# Nanobody substitutions against a DUF309 domain-containing protein

The target is a DUF309 domain-containing protein from Planctomycetota.

Target sequence: MPEDPRYLHGISLFNEQYFFDAHDSWEDLWADTRDGDRQFYQALINAAVALYHWRNDNKKGARHVYSYFTERAPRYPSWHHGLNLGKLRDEMAALFARLEADVFEAAAVPKLETEGLEIPEAKPHEEM

Starting nanobody, numbered sequentially along the chain: EVQLVESGGGLVQPGGSLRLSCTASGMIRGIIIMGWYRQAPGNQRELAATIDFGGITNYADSVKGRFTISRDKNTVYLQMNSLKPEDTAVYYCHLKLRRSVDSSADYWGQGTQVTVSS

Predicted starting complex, target first:
Amino acid sequence: MPEDPRYLHGISLFNEQYFFDAHDSWEDLWADTRDGDRQFYQALINAAVALYHWRNDNKKGARHVYSYFTERAPRYPSWHHGLNLGKLRDEMAALFARLEADVFEAAAVPKLETEGLEIPEAKPHEEM
Amino acid sequence: EVQLVESGGGLVQPGGSLRLSCTASGMIRGIIIMGWYRQAPGNQRELAATIDFGGITNYADSVKGRFTISRDKNTVYLQMNSLKPEDTAVYYCHLKLRRSVDSSADYWGQGTQVTVSS
């Protein structure tokens, strides 16, 4: 079965560091999901939201949302829906271990590793 | 255009409760933060409670444990319990709305008066 376009678009948006848009795309999918992947999409949402807060100088919010990611992500295999969740978990842990001491650096943000997926071009929402 | 409609203010005795609501209407595409600020006469406007797009709440120390903020889509609610005279203020709804990938805009309601008096 091909993956949902909202899942794939969220990956593209996350990798271009459009964290709000990634959250929005995955949240739309999450709202329509009633099976065991509901919490998988929410873990991805948590990663995006945590990074958004850190970038916007809200370390308290980032830490709080990151804790939800740490609770949800381990419930799934390292590779799930063509995404290397294990790599994401490890990289997020390394990054957030430095939250209190470091400023946000875009170069340190994880890129989502995928296999067998056709990742679309990132199309974030434009200013109105 | 974006508009904020507030309701729920009024006069209440100390120890009483009120529930404020605020609905955002218009072209709402990305709510980053919604919340409530308050301003008593002669004071600066101060944060009372906010909730972000991830569900993270932030409360002023003076209201923690007594106020609860919640959101349902474009509507934000503030449940105010155990009200004190020092909670008397005009309460303003605040919306931080996403404009672009890296920018946002702030919108404010007209305010609703909360008066706590015996």

All structures and binding effects here are model predictions, and experiments might show something different.

## Variant 1

Q: What do p.Arg29Ser (CDR1) and p.Asn58Glu (CDR2) do to the starting nanobody?

A: They are predicted to strengthen binding, so this variant becomes the template, the running best on which the next is built. Ser29 gives up most of arginine's contact with target Met128. Glu58, unlike asparagine, lies against target Lys60 and hydrogen-bonds to target His64, which may outweigh that loss.

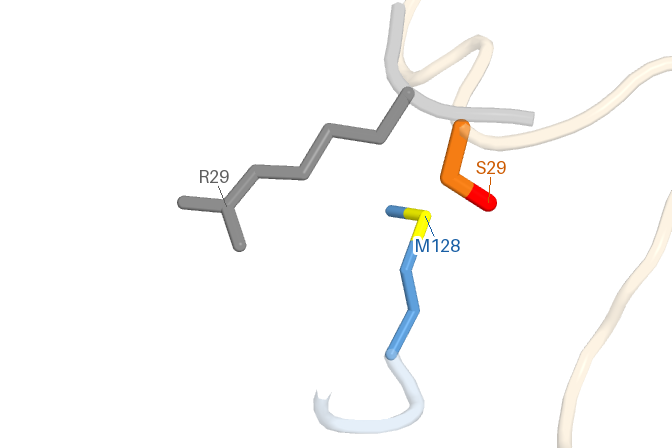
p.Arg29Ser beside target Met128, with the old side chain gray, the new one orange and the target blue. The close-ups each come from a single predicted structure, whose polar contacts are dashed; the text counts only contacts that most of the models share.

## Variant 2

Q: How do p.Ser100Gly and p.Ser103Asp in CDR3 fare?

A: The variant ranks higher and becomes the template. Ser100 only grazes target Glu127, and neither new residue holds a steady contact, so the contacts leave the gain unexplained.

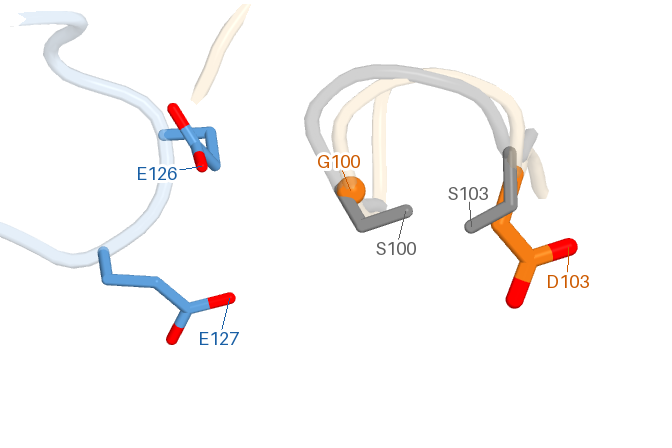
p.Ser100Gly and p.Ser103Asp with target Glu126 and Glu127.

## Variant 3

Q: What follows from p.Phe53Tyr (CDR2) with p.Asp102Trp (CDR3)?

A: Predicted binding weakens sharply, and the model cannot place the nanobody reliably. The template's Phe53 nestles among target Phe20, His23, Val49 and Tyr52, where an added hydroxyl may not fit. Tryptophan also cannot keep Asp102's salt bridge to target Arg55. Either substitution could be responsible.

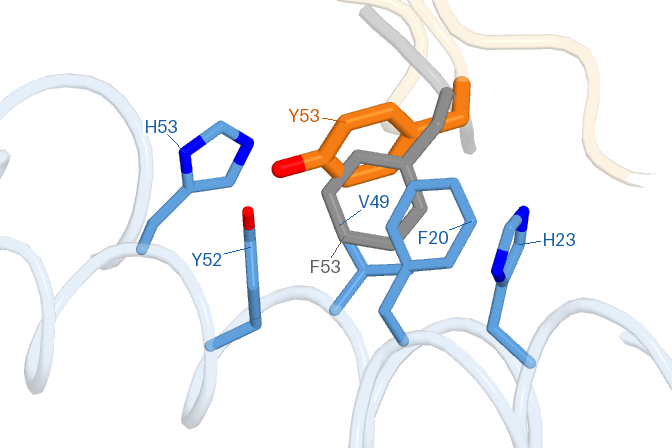
p.Phe53Tyr among target Phe20, His23, Val49, Tyr52 and His53.

## Variant 4

Q: What is the effect of p.Lys96Arg, p.Val101Leu and p.Asp102Lys in CDR3?

A: The trio is predicted to boost binding greatly and is carried forward as the template. Arg96 gains a hydrogen bond to the backbone of target Asn56. Leu101 extends valine's contact with target Tyr18 to target Pro124 and Glu126.

Lys102 gives up the salt bridge to target Arg55 and sits near that like charge. In return, it reaches the backbone of target Glu16, lies along target Gln17 and Tyr18, and bonds through its own backbone to target Arg55 and Asn56. Elsewhere, Glu58 trades its bond to target His64 for a salt bridge to target Lys60. The broader CDR3 contact probably helps, though no substitution earns the credit alone.

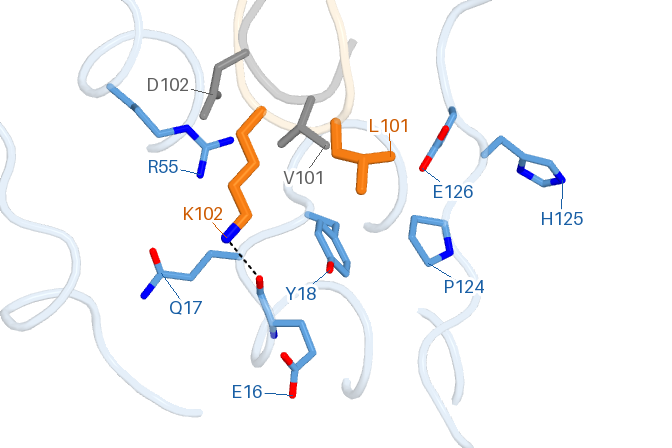
p.Asp102Lys and p.Val101Leu with target Glu16, Gln17, Tyr18, Arg55, Pro124 and Glu126.

## Variant 5

Q: How does the template respond to p.Ser29Leu (CDR1) and p.Phe53Val (CDR2)?

A: The variant ranks far lower, with an uncertain binding position. Valine is probably too short to fill Phe53's pocket, although replacing Ser29, which now rests against target Glu127, may also contribute.

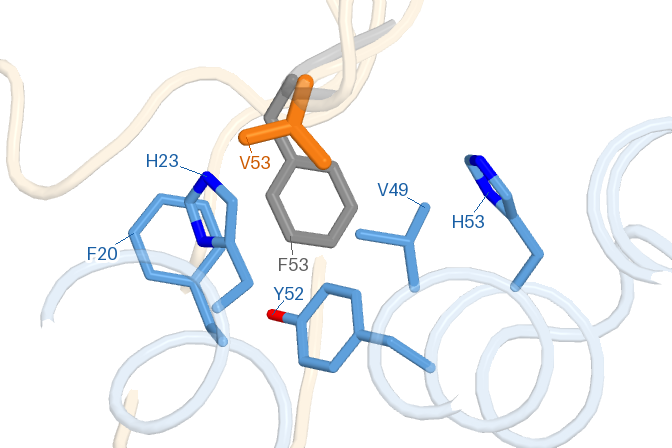
p.Phe53Val among target Phe20, His23, Val49, Tyr52 and His53.

## Variant 6

Q: What happens with p.Asp52Leu and p.Phe53Leu in CDR2?

A: They are predicted to diminish binding. Leu52 touches target His53 and Gly61 but cannot form aspartate's hydrogen bond to that histidine. Leu53 keeps most of the pocket contacts, losing target His53 and the backbone bond to target His23. Hydrophobic bulk alone seems an incomplete replacement for this pair.

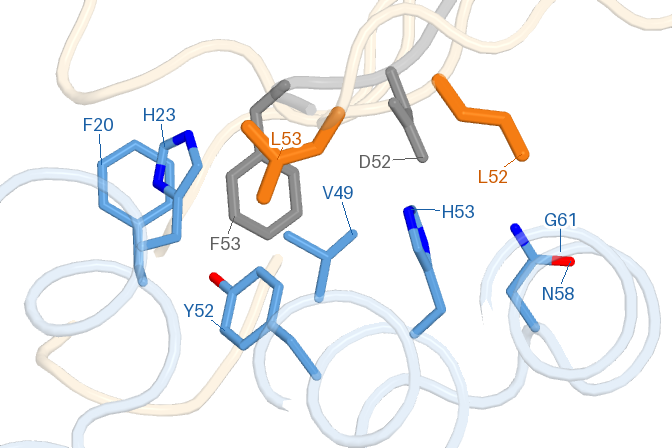
p.Phe53Leu and p.Asp52Leu with target Phe20, His23, Val49, Tyr52, His53 and Gly61.

## Variant 7

Q: Where do p.Asp52Glu (CDR2) and p.Lys102Asp (CDR3) leave the design?

A: It ranks far below the template. Glu52 still bonds to target His53, though neighboring contacts slip. Asp102 regains the salt bridge to target Arg55 but loses lysine's contacts with target Glu16, Gln17, Tyr18 and Asn56. Reach may matter more here than matching the nearest charge.

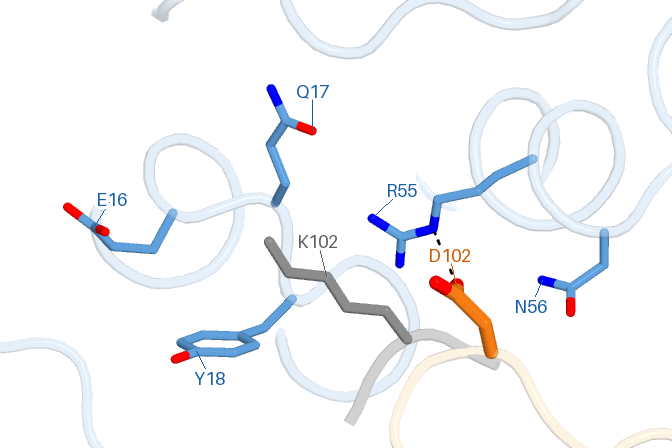
p.Lys102Asp with target Glu16, Gln17, Tyr18, Arg55 and Asn56.

## Variant 8

Q: What comes of p.Glu58Asn (CDR2) with p.Lys102His (CDR3)?

A: The pair is predicted to weaken binding greatly. Neutral Asn58 loses the salt bridge to target Lys60 and only brushes target His64. His102 holds target Arg55 and Asn56 but, being shorter than lysine, misses target Glu16, Gln17 and Tyr18. Both losses could count.

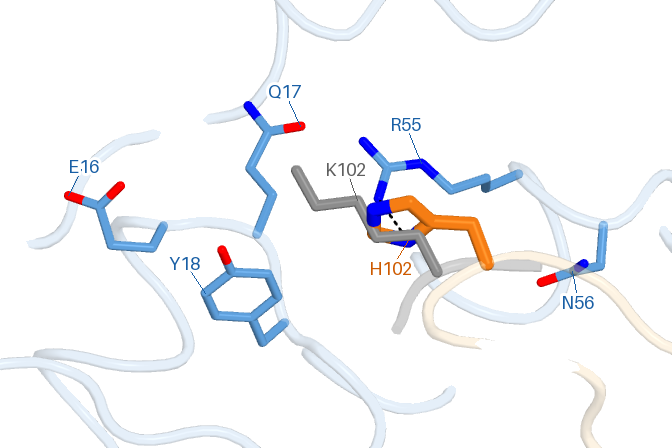
p.Lys102His with target Glu16, Gln17, Tyr18, Arg55 and Asn56.

## Variant 9

Q: How do p.Phe53Gly and p.Gly54Ala in CDR2 affect the design?

A: Predicted binding diminishes steeply, and no dependable arrangement emerges. Glycine removes the pocket-filling ring altogether, the likelier cause. Alanine also adds a methyl group where Gly54 skims target Val49.

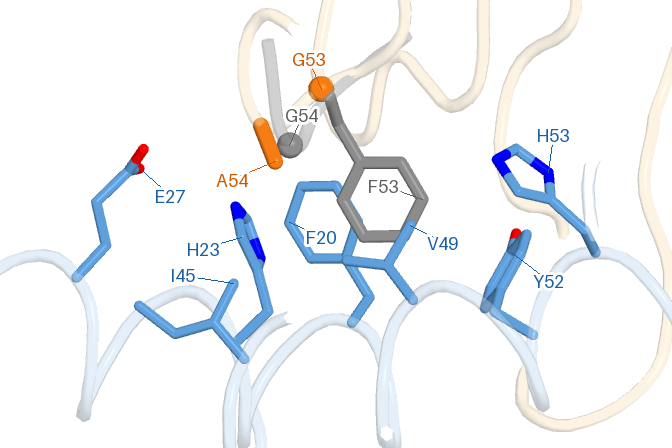
p.Phe53Gly and p.Gly54Ala, overlaid on the template's pose, with target Phe20, His23, Val49 and Tyr52.

## Variant 10

Q: What results from p.Ile33Leu (CDR1), p.Glu58Thr (CDR2) and p.Leu101Pro (CDR3)?

A: This variant ranks much lower and cannot be positioned with confidence. Leucine reshapes the side chain against target His53, and threonine removes the charge facing target Lys60. Proline constrains the loop where Leu101 meets target Tyr18 and Pro124. Their effects cannot be separated.

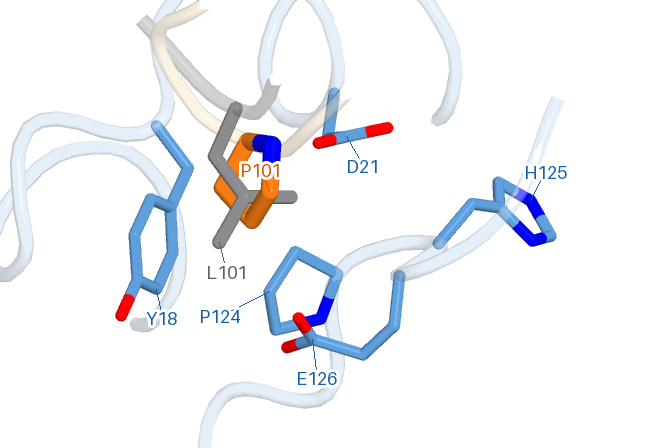
p.Leu101Pro with target Tyr18, Pro124 and Glu126.

## Variant 11

Q: What do p.Thr57Val (CDR2) and p.Arg99Ile (CDR3) do?

A: Predicted binding is essentially unchanged, and the template stays. Val57 loses threonine's backbone bond to target His64, while position 99 swaps a glancing contact with target Glu127 for one with target Met128. Neither original side chain seems essential.

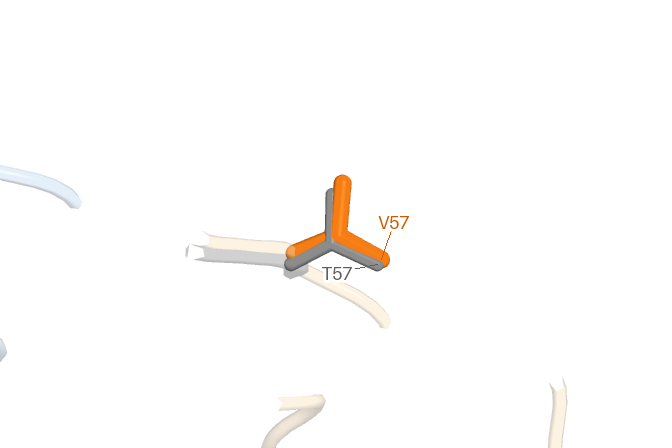
p.Thr57Val, with no target residue near enough to be drawn.

## Variant 12

Q: What happens when p.Ser29Arg (CDR1) and p.Glu58Asn (CDR2) restore the starting residues?

A: The variant ranks lower. Arg29 loses serine's contact with target Glu127 and finds no lasting partner. Asn58 rests on target His64 instead of pairing with target Lys60. This agrees with variant 1, again without separating the positions.

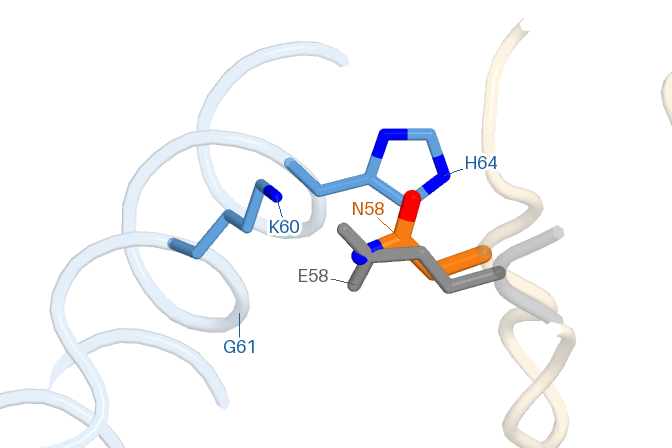
p.Glu58Asn with target Lys60, Gly61 and His64.

## Variant 13

Q: How do p.Ser29Thr (CDR1) and p.Gly54Pro (CDR2) fare?

A: They are predicted to weaken binding severely, leaving the nanobody's placement unresolved. Threonine adds only a methyl group near target Glu127. Replacing flexible glycine with rigid proline could distort the loop carrying Phe53, making it the stronger suspect.

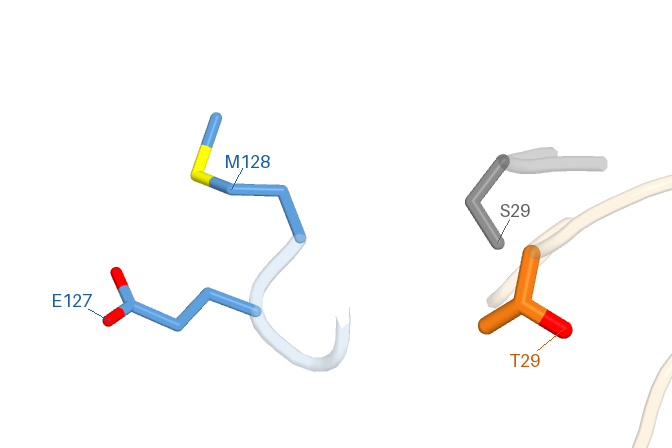
p.Ser29Thr with target Glu127 and Met128.

## Variant 14

Q: What is the effect of p.Arg99Ile with p.Lys102Gly in CDR3?

A: The design ranks far lower, without a trustworthy model of the complex. Ile99 is tolerated in variant 11, so suspicion falls on Gly102, which has no side chain to reach target Glu16, Gln17 and Tyr18.

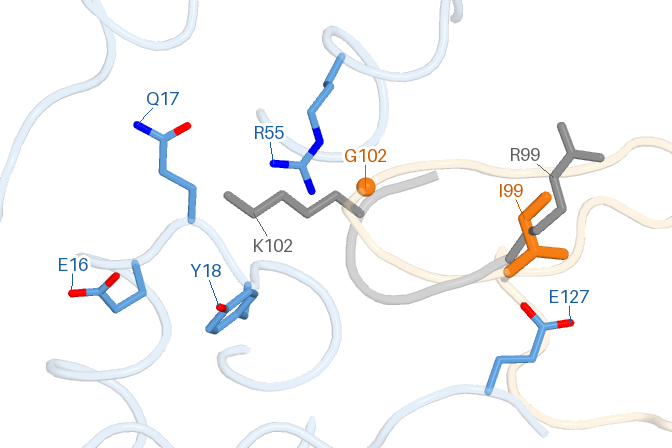
p.Lys102Gly and p.Arg99Ile, overlaid on the template's pose, with target Glu16, Gln17, Tyr18, Arg55 and Glu127.

## Variant 15

Q: What follows from p.Ile33Phe (CDR1) with p.Asp103Gly and p.Ser104Pro (CDR3)?

A: A large drop in binding is predicted. Phe33 still touches target His53, but the template's hydrogen bonds from Asp103 to target Tyr52 and from Ser104 to target Asn56 disappear. Proline lacks both serine's hydroxyl and a backbone NH. Arg96 and Leu101 also lose contacts, suggesting that CDR3 shifts.

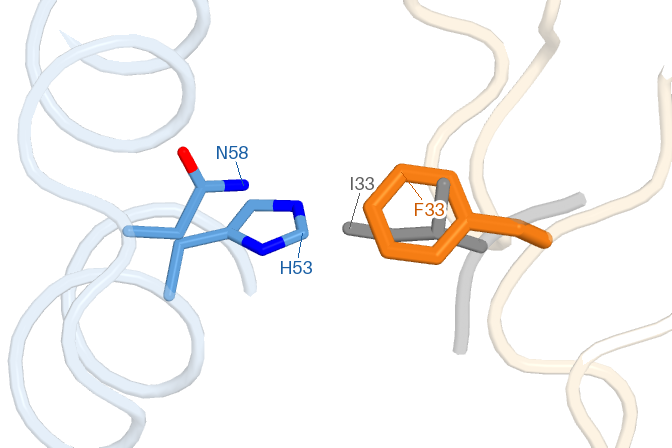
p.Ile33Phe with target His53 and Asn58.

## Variant 16

Q: How do p.Ile33Glu (CDR1) and p.Glu58Asn (CDR2) compare with the template?

A: They are predicted to diminish binding. Charged Glu33 only grazes target His53, against which isoleucine sits, and Asn58 again forfeits the salt bridge to target Lys60. Variant 12 shares Asn58 and also declines, so Glu33's own cost is unclear.

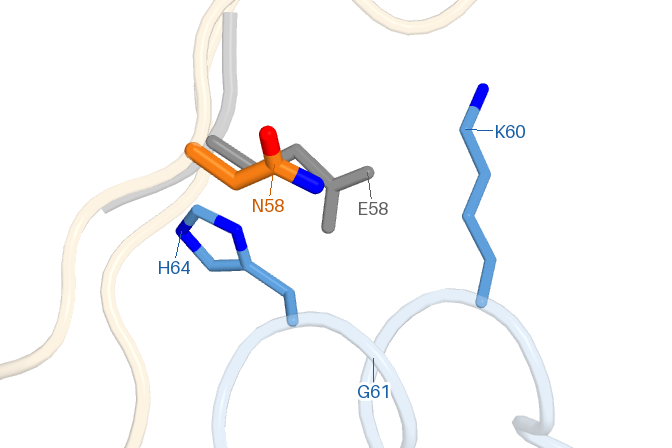
p.Glu58Asn with target Lys60, Gly61 and His64.

## Variant 17

Q: What comes of p.Ser29Arg (CDR1) with p.Lys102His (CDR3)?

A: The variant ranks much lower. Arg29 contacts target Met128 instead of Glu127. His102 again misses target Glu16, Gln17 and Tyr18, and Arg96, Asp103 and Ser104 lose hydrogen bonds. Variants 8 and 17 both fall further than variant 12, which points to their shared histidine.

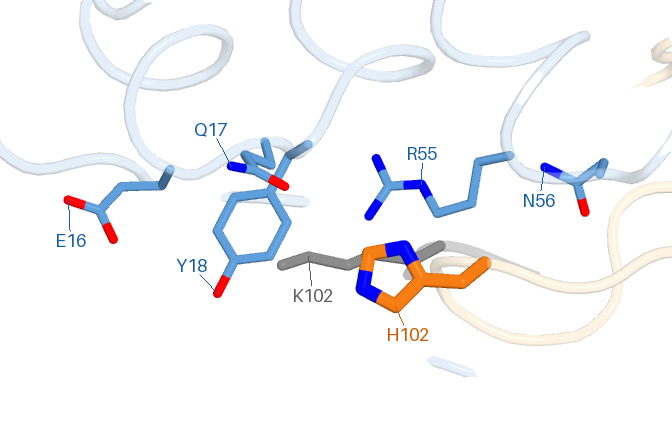
p.Lys102His with target Glu16, Gln17, Tyr18, Arg55 and Asn56.

## Variant 18

Q: What do p.Arg98His and p.Lys102Gly in CDR3 do?

A: Binding is predicted to weaken. His98 stays against target Phe20 and gains a hydrogen bond to target Tyr52, but loses arginine's salt bridge to target Asp21 and bond to the backbone of target His125. Gly102 keeps only a backbone bond to target Asn56. The decline is milder than in variant 14, so glycine's cost may depend on the accompanying substitution.

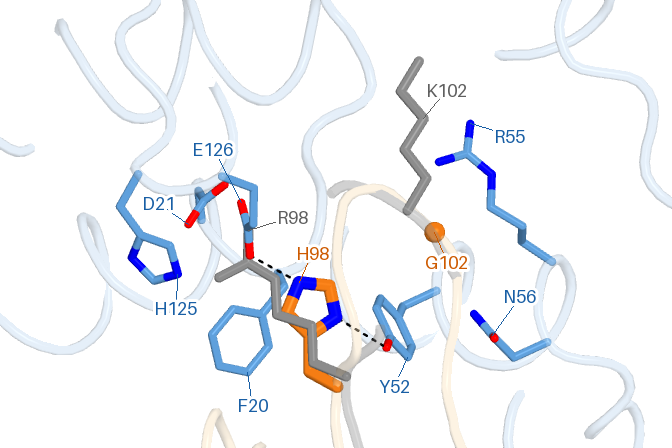
p.Lys102Gly and p.Arg98His with target Phe20, Asp21, Tyr52, Arg55, Asn56 and His125.

## What the predictions favor

The best design is variant 4, which ranks far above the start and has a confidently modelled interface. It carries p.Arg29Ser, p.Asn58Glu, p.Lys96Arg, p.Ser100Gly, p.Val101Leu, p.Asp102Lys and p.Ser103Asp.

Final sequence: EVQLVESGGGLVQPGGSLRLSCTASGMISGIIIMGWYRQAPGNQRELAATIDFGGITEYADSVKGRFTISRDKNTVYLQMNSLKPEDTAVYYCHLRLRRGLKDSADYWGQGTQVTVSS

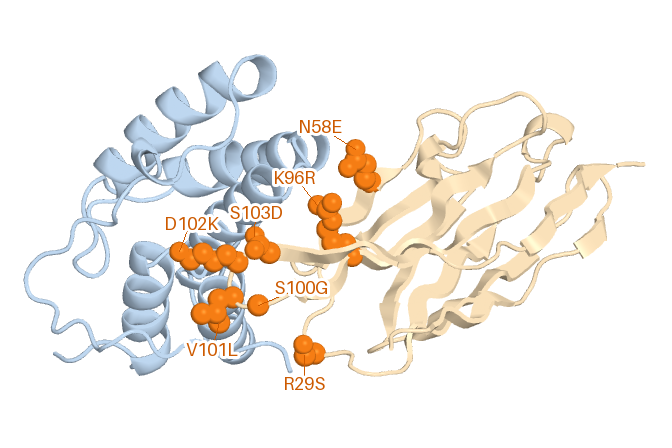
The final complex, with the target pale blue, the nanobody pale orange and side chains that differ from the start as orange spheres.

Every variant combines substitutions, so preferences at single positions are inferences. The predictions favor phenylalanine at nanobody position 53, in the pocket formed by target Phe20, His23, Val49 and Tyr52. Around it, they retain hydrophobic Ile32, Ile33 and Ile56, flexible Gly54, and Asp52 bonded to target His53. They also favor an acidic side chain at 58, facing target Lys60.

In CDR3, the predictions favor a long lysine at 102 reaching target Glu16, Gln17 and Tyr18, with leucine at 101 against target Tyr18 and Pro124. Arg98 pairs with target Asp21, while Arg96 and Ser104 bond to target Asn56. Positions 57 and 99 appear more forgiving.

The predictions argue against replacing Phe53, shortening Lys102 even to gain a salt bridge, removing the charge at 58, or introducing proline at 54, 101 or 104.